# A nanobody against a streptococcal DUF1971 protein

A tryptophan stands out from one strand of the target, a DUF1971 domain-containing protein from Streptococcus. The starting binder, a 125-residue nanobody, meets it with side chains from CDR1, CDR2 and the framework. All structures and binding outcomes here are computed, and none has been measured.

Target sequence: MTPHHMPHTLRHSHHIKDGTWEKITIWSGKIKIFELRENGDVLRECTYDTSNQPPFIEPQTWYKLSPLTEDLVFSIDLFCKKSDFLHQ

Starting nanobody: EVQLVESGGGLVQPGGSLRLSCAASGFTSLNAFMAWFRQAPGKEREGVSGIFLNSSKPYYADSVKGRFTISSDNAKNTVYLQMNSLRPEDTAVYYCARYEVRKIGSIYIPTGAYWGKGTLVTVSS

Backbone model:
Amino acid sequence: MTPHHMPHTLRHSHHIKDGTWEKITIWSGKIKIFELRENGDVLRECTYDTSNQPPFIEPQTWYKLSPLTEDLVFSIDLFCKKSDFLHQ
Amino acid sequence: EVQLVESGGGLVQPGGSLRLSCAASGFTSLNAFMAWFRQAPGKEREGVSGIFLNSSKPYYADSVKGRFTISSDNAKNTVYLQMNSLRPEDTAVYYCARYEVRKIGSIYIPTGAYWGKGTLVTVSS
Repeated sequence: MTPHHMPHTLRHSHHIKDGTWEKITIWSGKIKIFELRENGDVLRECTYDTSNQPPFIEPQTWYKLSPLTEDLVFSIDLFCKKSDFLHQ
Repeated sequence: EVQLVESGGGLVQPGGSLRLSCAASGFTSLNAFMAWFRQAPGKEREGVSGIFLNSSKPYYADSVKGRFTISSDNAKNTVYLQMNSLRPEDTAVYYCARYEVRKIGSIYIPTGAYWGKGTLVTVSS
């Protein structure tokens, strides 16, 4: 996917299959996450860090990421089933 | 075939210590980030600690800083989590994950994890 209208921000598409959840884990630094409409309009934005982790991202959610600090380290995990949240 | 196997879980009293091991097989690169996650019953899986294998640079969740220490022995393809001063809220299944590291712009992003099956840690009186 090419985020041609988002010049310094990684865009993440809901083209990750329906029924797929994403978990972003912040290991260092700060990041801003924008929830978007499909057309790119910003619905809301929140800042996350090691003490304020982002929630799971629901399927079919448009979002983009904006690093806020140079020491940012984060990982992205994809889950194909809701039960993977409660992997106990 | 790639595989991650956690060990070292068990039952321990509050204030006690445990050392978890994650043995990796089937991987040939040190351009990787290995991490421990944990999941308590009814809660989301959360990151605990991680380490870049090539630099040995560690990272910790705020809730475990000063109590937990992550380390790697690259010759053995094994990552360790030394857990000291354990609390009842540390009770969880602990999972090992191994990520490929990608660079996007100026940042390094661990992605594409392989997961172990987990090891149970119970902290109870």

Numbering runs sequentially along each chain, with no antibody scheme. Each candidate changes the binder and is compared with the parent sequence, the best design so far.

## CDR1 and CDR3 against the target's strands

Are F33->I, A35->V and I107->E together expected to increase affinity? No; a large decrease is expected, and the parent sequence stays. In the parent, the binder's F33 and A35 rest against target W27, while I107 has no lasting contact. The candidate cannot be placed reliably. Reshaping the surface against W27 may be responsible, but the new charge could also contribute.

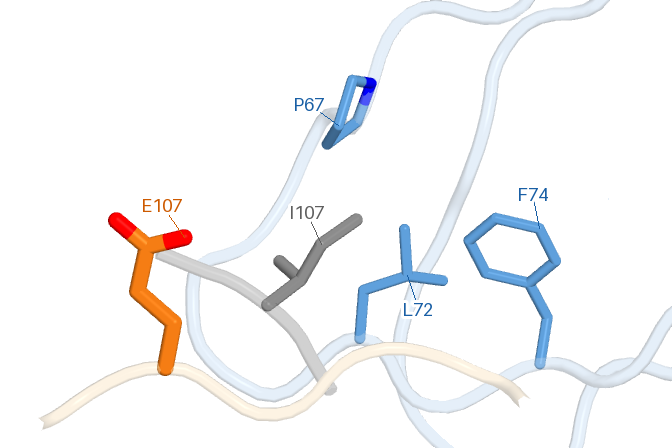
I107->E laid onto the parent's pose near target P67, L72 and F74, with the old side chain gray, the new one orange and target residues blue. Throughout, dashed lines are the polar contacts of just the one model drawn; the description keeps to bonds found in a majority of the models.

Would G112->Y be considered an affinity-maturing change? Yes, it is predicted to mature affinity, and it enters the parent sequence. The CDR3 glycine has no persistent contact, whereas tyrosine lies against target L78 and forms a backbone hydrogen bond with target I76. The ring probably buries nonpolar surface and steadies a flexible backbone, outweighing a lost contact between binder D62 and target T50.

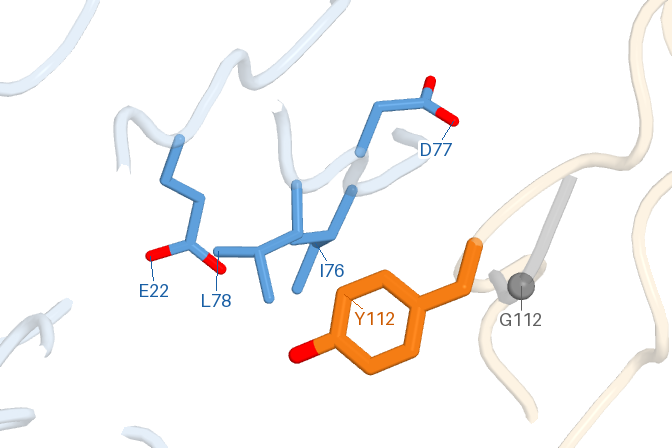
G112->Y with target E22, I76, D77 and L78.

How would Y99->S, S106->D and Y112->I change engagement with the target? They are predicted to weaken it greatly and are dropped. In the parent's CDR3, Y99 touches target S75 and D77 and hydrogen-bonds to D77, Y112 meets target I76 and L78, and S106 has no regular partner. No dependable complex emerges. Losing two contacting rings is a plausible cause, though no single change can be blamed.

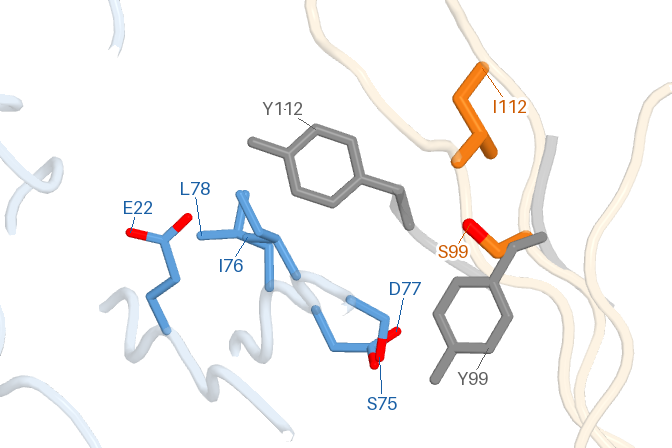
Y99->S and Y112->I laid onto the parent's pose, with target E22, S75, I76, D77 and L78.

Is F33->Y expected to increase affinity? No; a large decrease is expected, so phenylalanine stays. This change only adds a hydroxyl to the ring resting on target W27, yet the binder's placement becomes uncertain. Perhaps the hydroxyl lacks room or a hydrogen-bond partner, but there are no reliable new contacts to show it.

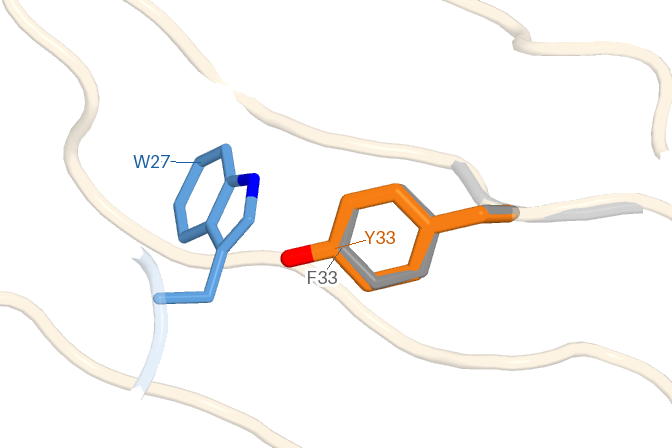
F33->Y laid onto the parent's pose beside target W27.

## CDR2 and the surrounding loops

Would Y59->N mature affinity? No, it is predicted to erode affinity sharply and is set aside. The tyrosine in CDR2 spans target W27, S28 and V73. Asparagine retains only W27, and the binder settles differently. A short polar side chain seems unable to cover this broad patch.

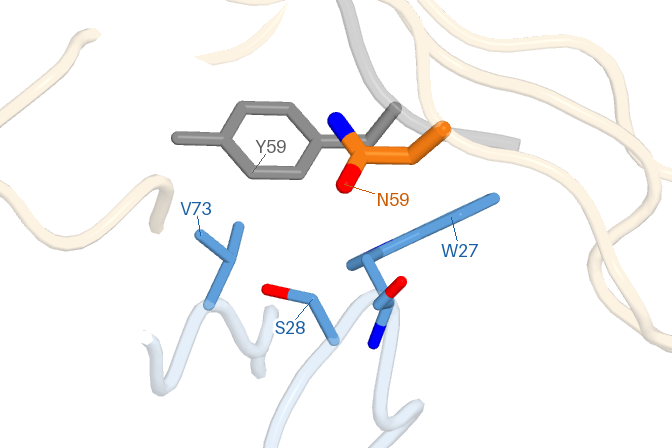
Y59->N with target W27, S28 and V73.

How would Y108->V change engagement? Predicted engagement is about the same, and the parent sequence stays. Neither side chain holds a consistent target contact at this CDR3 position, which probably explains why the ring is dispensable.

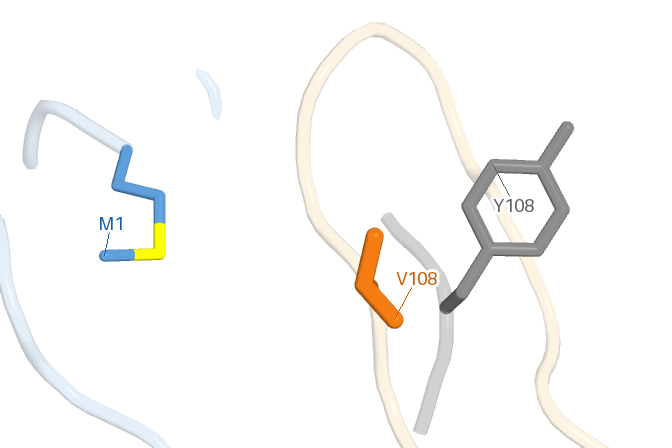
Y108->V with target M1.

Is Y59->L expected to increase affinity? No; a large decrease is expected, and tyrosine is kept. Leucine preserves the contacts with target W27 and V73 but, like asparagine, misses S28. Hydrophobicity alone appears insufficient, suggesting that tyrosine's reach, flat ring or hydroxyl matters.

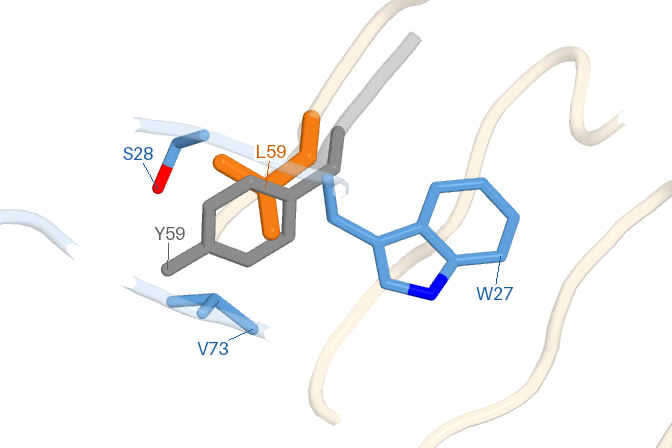
Y59->L with target W27, S28 and V73.

Would A35->Y, Y99->D and I109->E mature affinity? No, they erode predicted affinity severely and are discarded. The parent's A35 touches target W27, Y99 bonds to target D77, and I109 in CDR3 lies on target F74 and I76. The candidate has no trustworthy placement. Crowding at W27, repulsion from D77 and a charge on a nonpolar patch are all possible causes that cannot be separated here.

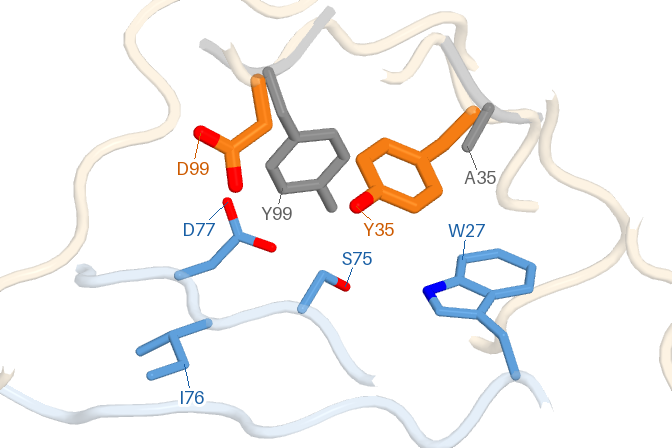
Y99->D and A35->Y laid onto the parent's pose, with target W27, S75, I76 and D77.

## Along the CDR3 loop

How would P110->F change engagement? It weakens modelled engagement greatly, so proline stays. Proline touches target S75 and makes a backbone hydrogen bond with target I76. In a rearranged complex, phenylalanine instead meets target M1, P7 and L10. Binder R45 gains a salt bridge to target D77 and contact with F79, and binder D62 regains target T50. However, the binder's Y99 loses D77 and its I109 loses F74. The bulky ring seems to pull CDR3 away from the strand.

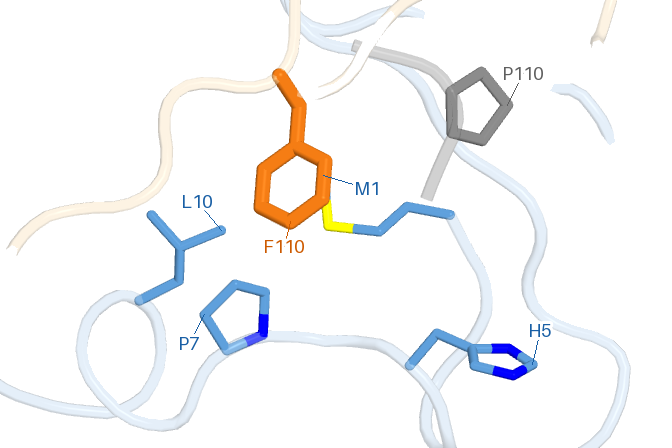
P110->F, with the old binder laid onto the new pose, near target M1, H5, P7 and L10.

Is I104->L expected to increase affinity? No; essentially no change is expected, and isoleucine stays. It touches target L10, while leucine finds no stable partner. That contact apparently contributes little.

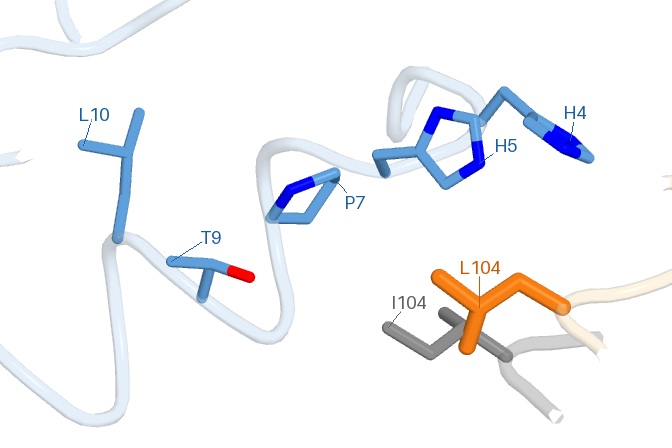
I104->L with target H4, H5, P7, T9 and L10.

Would I107->L mature affinity? Yes, it matures predicted affinity and joins the parent sequence. Isoleucine has no lasting contact, while leucine grazes target P67 and F74 as the binder repositions. Nonpolar chemistry suits these neighbors, but such faint contacts do not fully explain the gain.

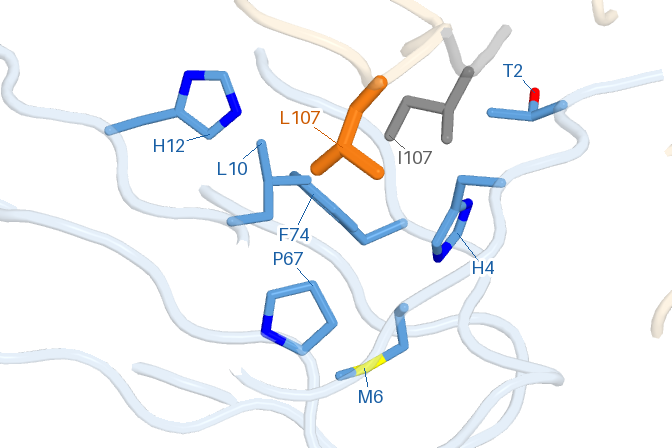
I107->L with target T2, H4, M6, L10, H12, P67 and F74.

How would I109->V change engagement? It leaves predicted engagement about the same and is not adopted. The binder moves, yet valine keeps isoleucine's contacts with target F74 and I76. Either branched nonpolar side chain seems adequate.

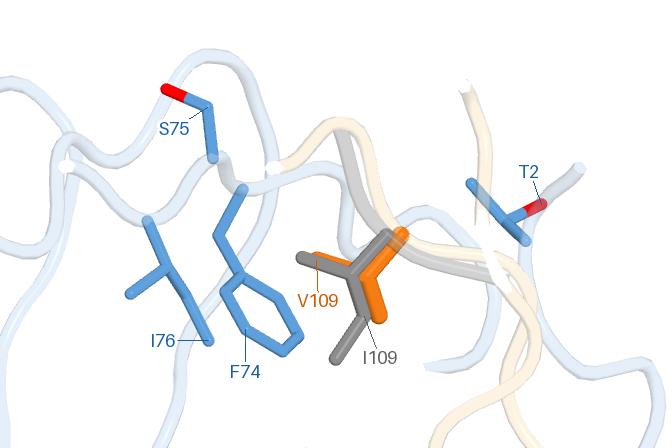
I109->V with target T2, F74, S75 and I76.

## CDR2 and CDR3 across the target's sheet

Are Y59->I, S106->Y and Y112->W expected to increase affinity? No; a large decrease is expected, and the parent sequence stays. I59 keeps target W27 and V73 but loses S28. Position 106 trades a faint touch on target H4 for contact with E70, and W112 loses the tyrosine's hold on target I76 and L78. As the binder moves, its F37 loses target T25, its D62 the hydrogen bond to T50, and its I109 the contact with I76. The result fits the earlier replacements of Y59, although all three changes may contribute.

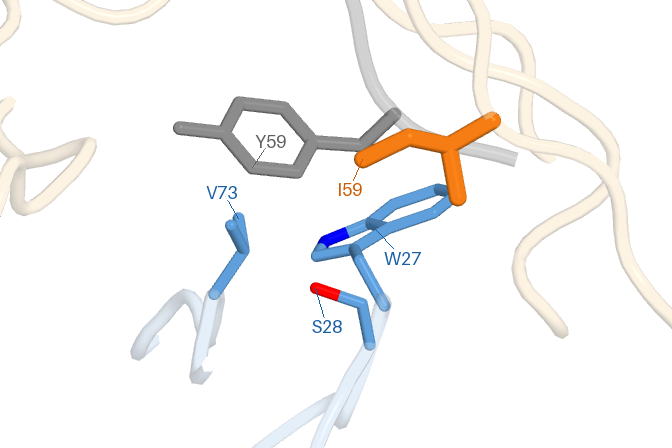
Y59->I with target W27, S28 and V73.

Would Y108->M mature affinity? No, predicted affinity stays roughly flat, and tyrosine remains. The binder's position alters, but neither residue keeps a target contact. As with valine, the side chain seems to matter little.

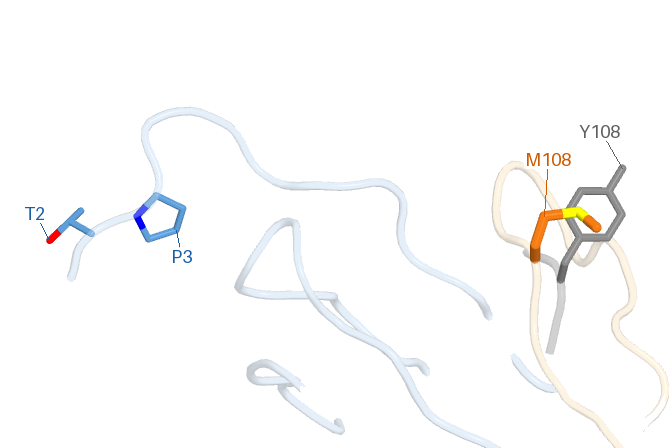
Y108->M with target T2 and P3.

How would L107->I, P110->L and T111->S change engagement? They strengthen predicted engagement, and all three enter the parent sequence. L110 keeps proline's contacts with target S75 and I76, adds side-chain contacts with V73 and F74, and forms a backbone hydrogen bond with F74. The restored I107 settles against target P67 and L72, while S111 only brushes target P7 and I76, where threonine pressed on I76.

In the new arrangement, binder S106 touches target E70 and hydrogen-bonds to its backbone, and binder Y108 pairs its backbone with target L72. Binder D62 loses its bond to target T50, and binder I109 leaves target I76. Leucine has the backbone NH that proline lacks, which plausibly lets CDR3 extend along the target as an extra strand. Still, the credit belongs to the changes jointly.

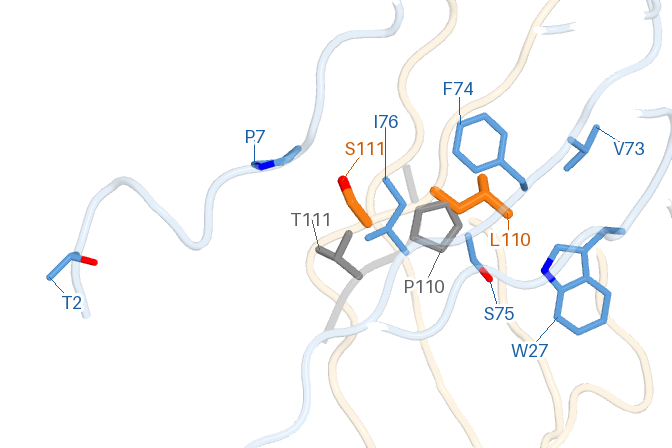
P110->L and T111->S with target T2, P7, W27, V73, F74, S75 and I76.

Is L110->I expected to increase affinity? No; a decrease is expected, so leucine stays. Isoleucine keeps the backbone bonds to target F74 and I76 and the contact with S75, but its side chain loses V73 and F74. A hydrogen bond gained between binder Q39 and the backbone of target F85 does not compensate. Branching nearer the backbone appears to fit this spot less well.

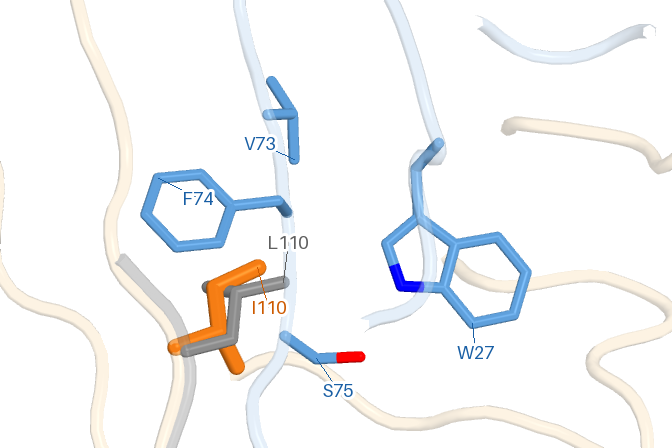
L110->I with target W27, V73, F74 and S75.

## What this target wants from a binder

The best design carries G112->Y, P110->L and T111->S, with position 107 back at isoleucine. It is predicted to bind far better than the starting nanobody, through a confidently modelled interface.

Final sequence: EVQLVESGGGLVQPGGSLRLSCAASGFTSLNAFMAWFRQAPGKEREGVSGIFLNSSKPYYADSVKGRFTISSDNAKNTVYLQMNSLRPEDTAVYYCARYEVRKIGSIYILSYAYWGKGTLVTVSS

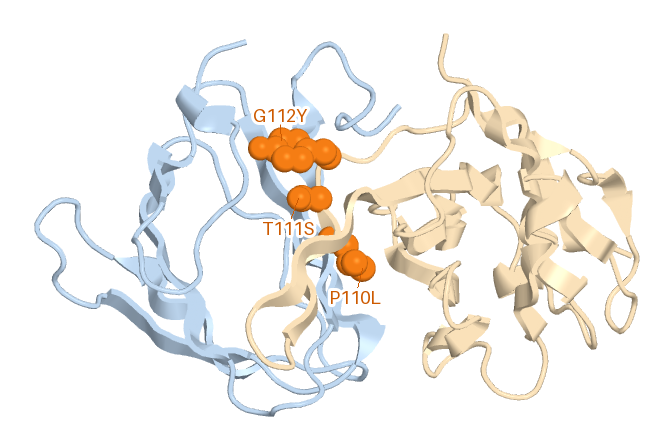
The whole final complex, with the target pale blue, the binder pale orange and side chains that differ from the start as orange spheres.

The predictions favor enclosing target W27 with the binder's F33, A35, F37 and Y59. Position 33 prefers phenylalanine to tyrosine, and position 59 needs a tyrosine that also reaches target S28 and V73. Small A35 and the Y99 that bonds to target D77 are worth keeping, although neither is tested alone.

They also favor a CDR3 that pairs its backbone with target L72, F74 and I76 through binder positions 108 and 110. Leucine fits best at 110 among the residues tried, and branched nonpolar side chains suit 107 and 109. Tyrosine improves on glycine at 112, though its contacts are not among those seen in the final interface. The side chains at 104 and 108 look tolerant of the substitutions tried.

The models disfavor a hydroxyl on the ring at 33, smaller side chains at 59, and phenylalanine or isoleucine at 110. Acidic residues beside the target's nonpolar strand residues or D77 also look risky, though that evidence comes only from combined changes.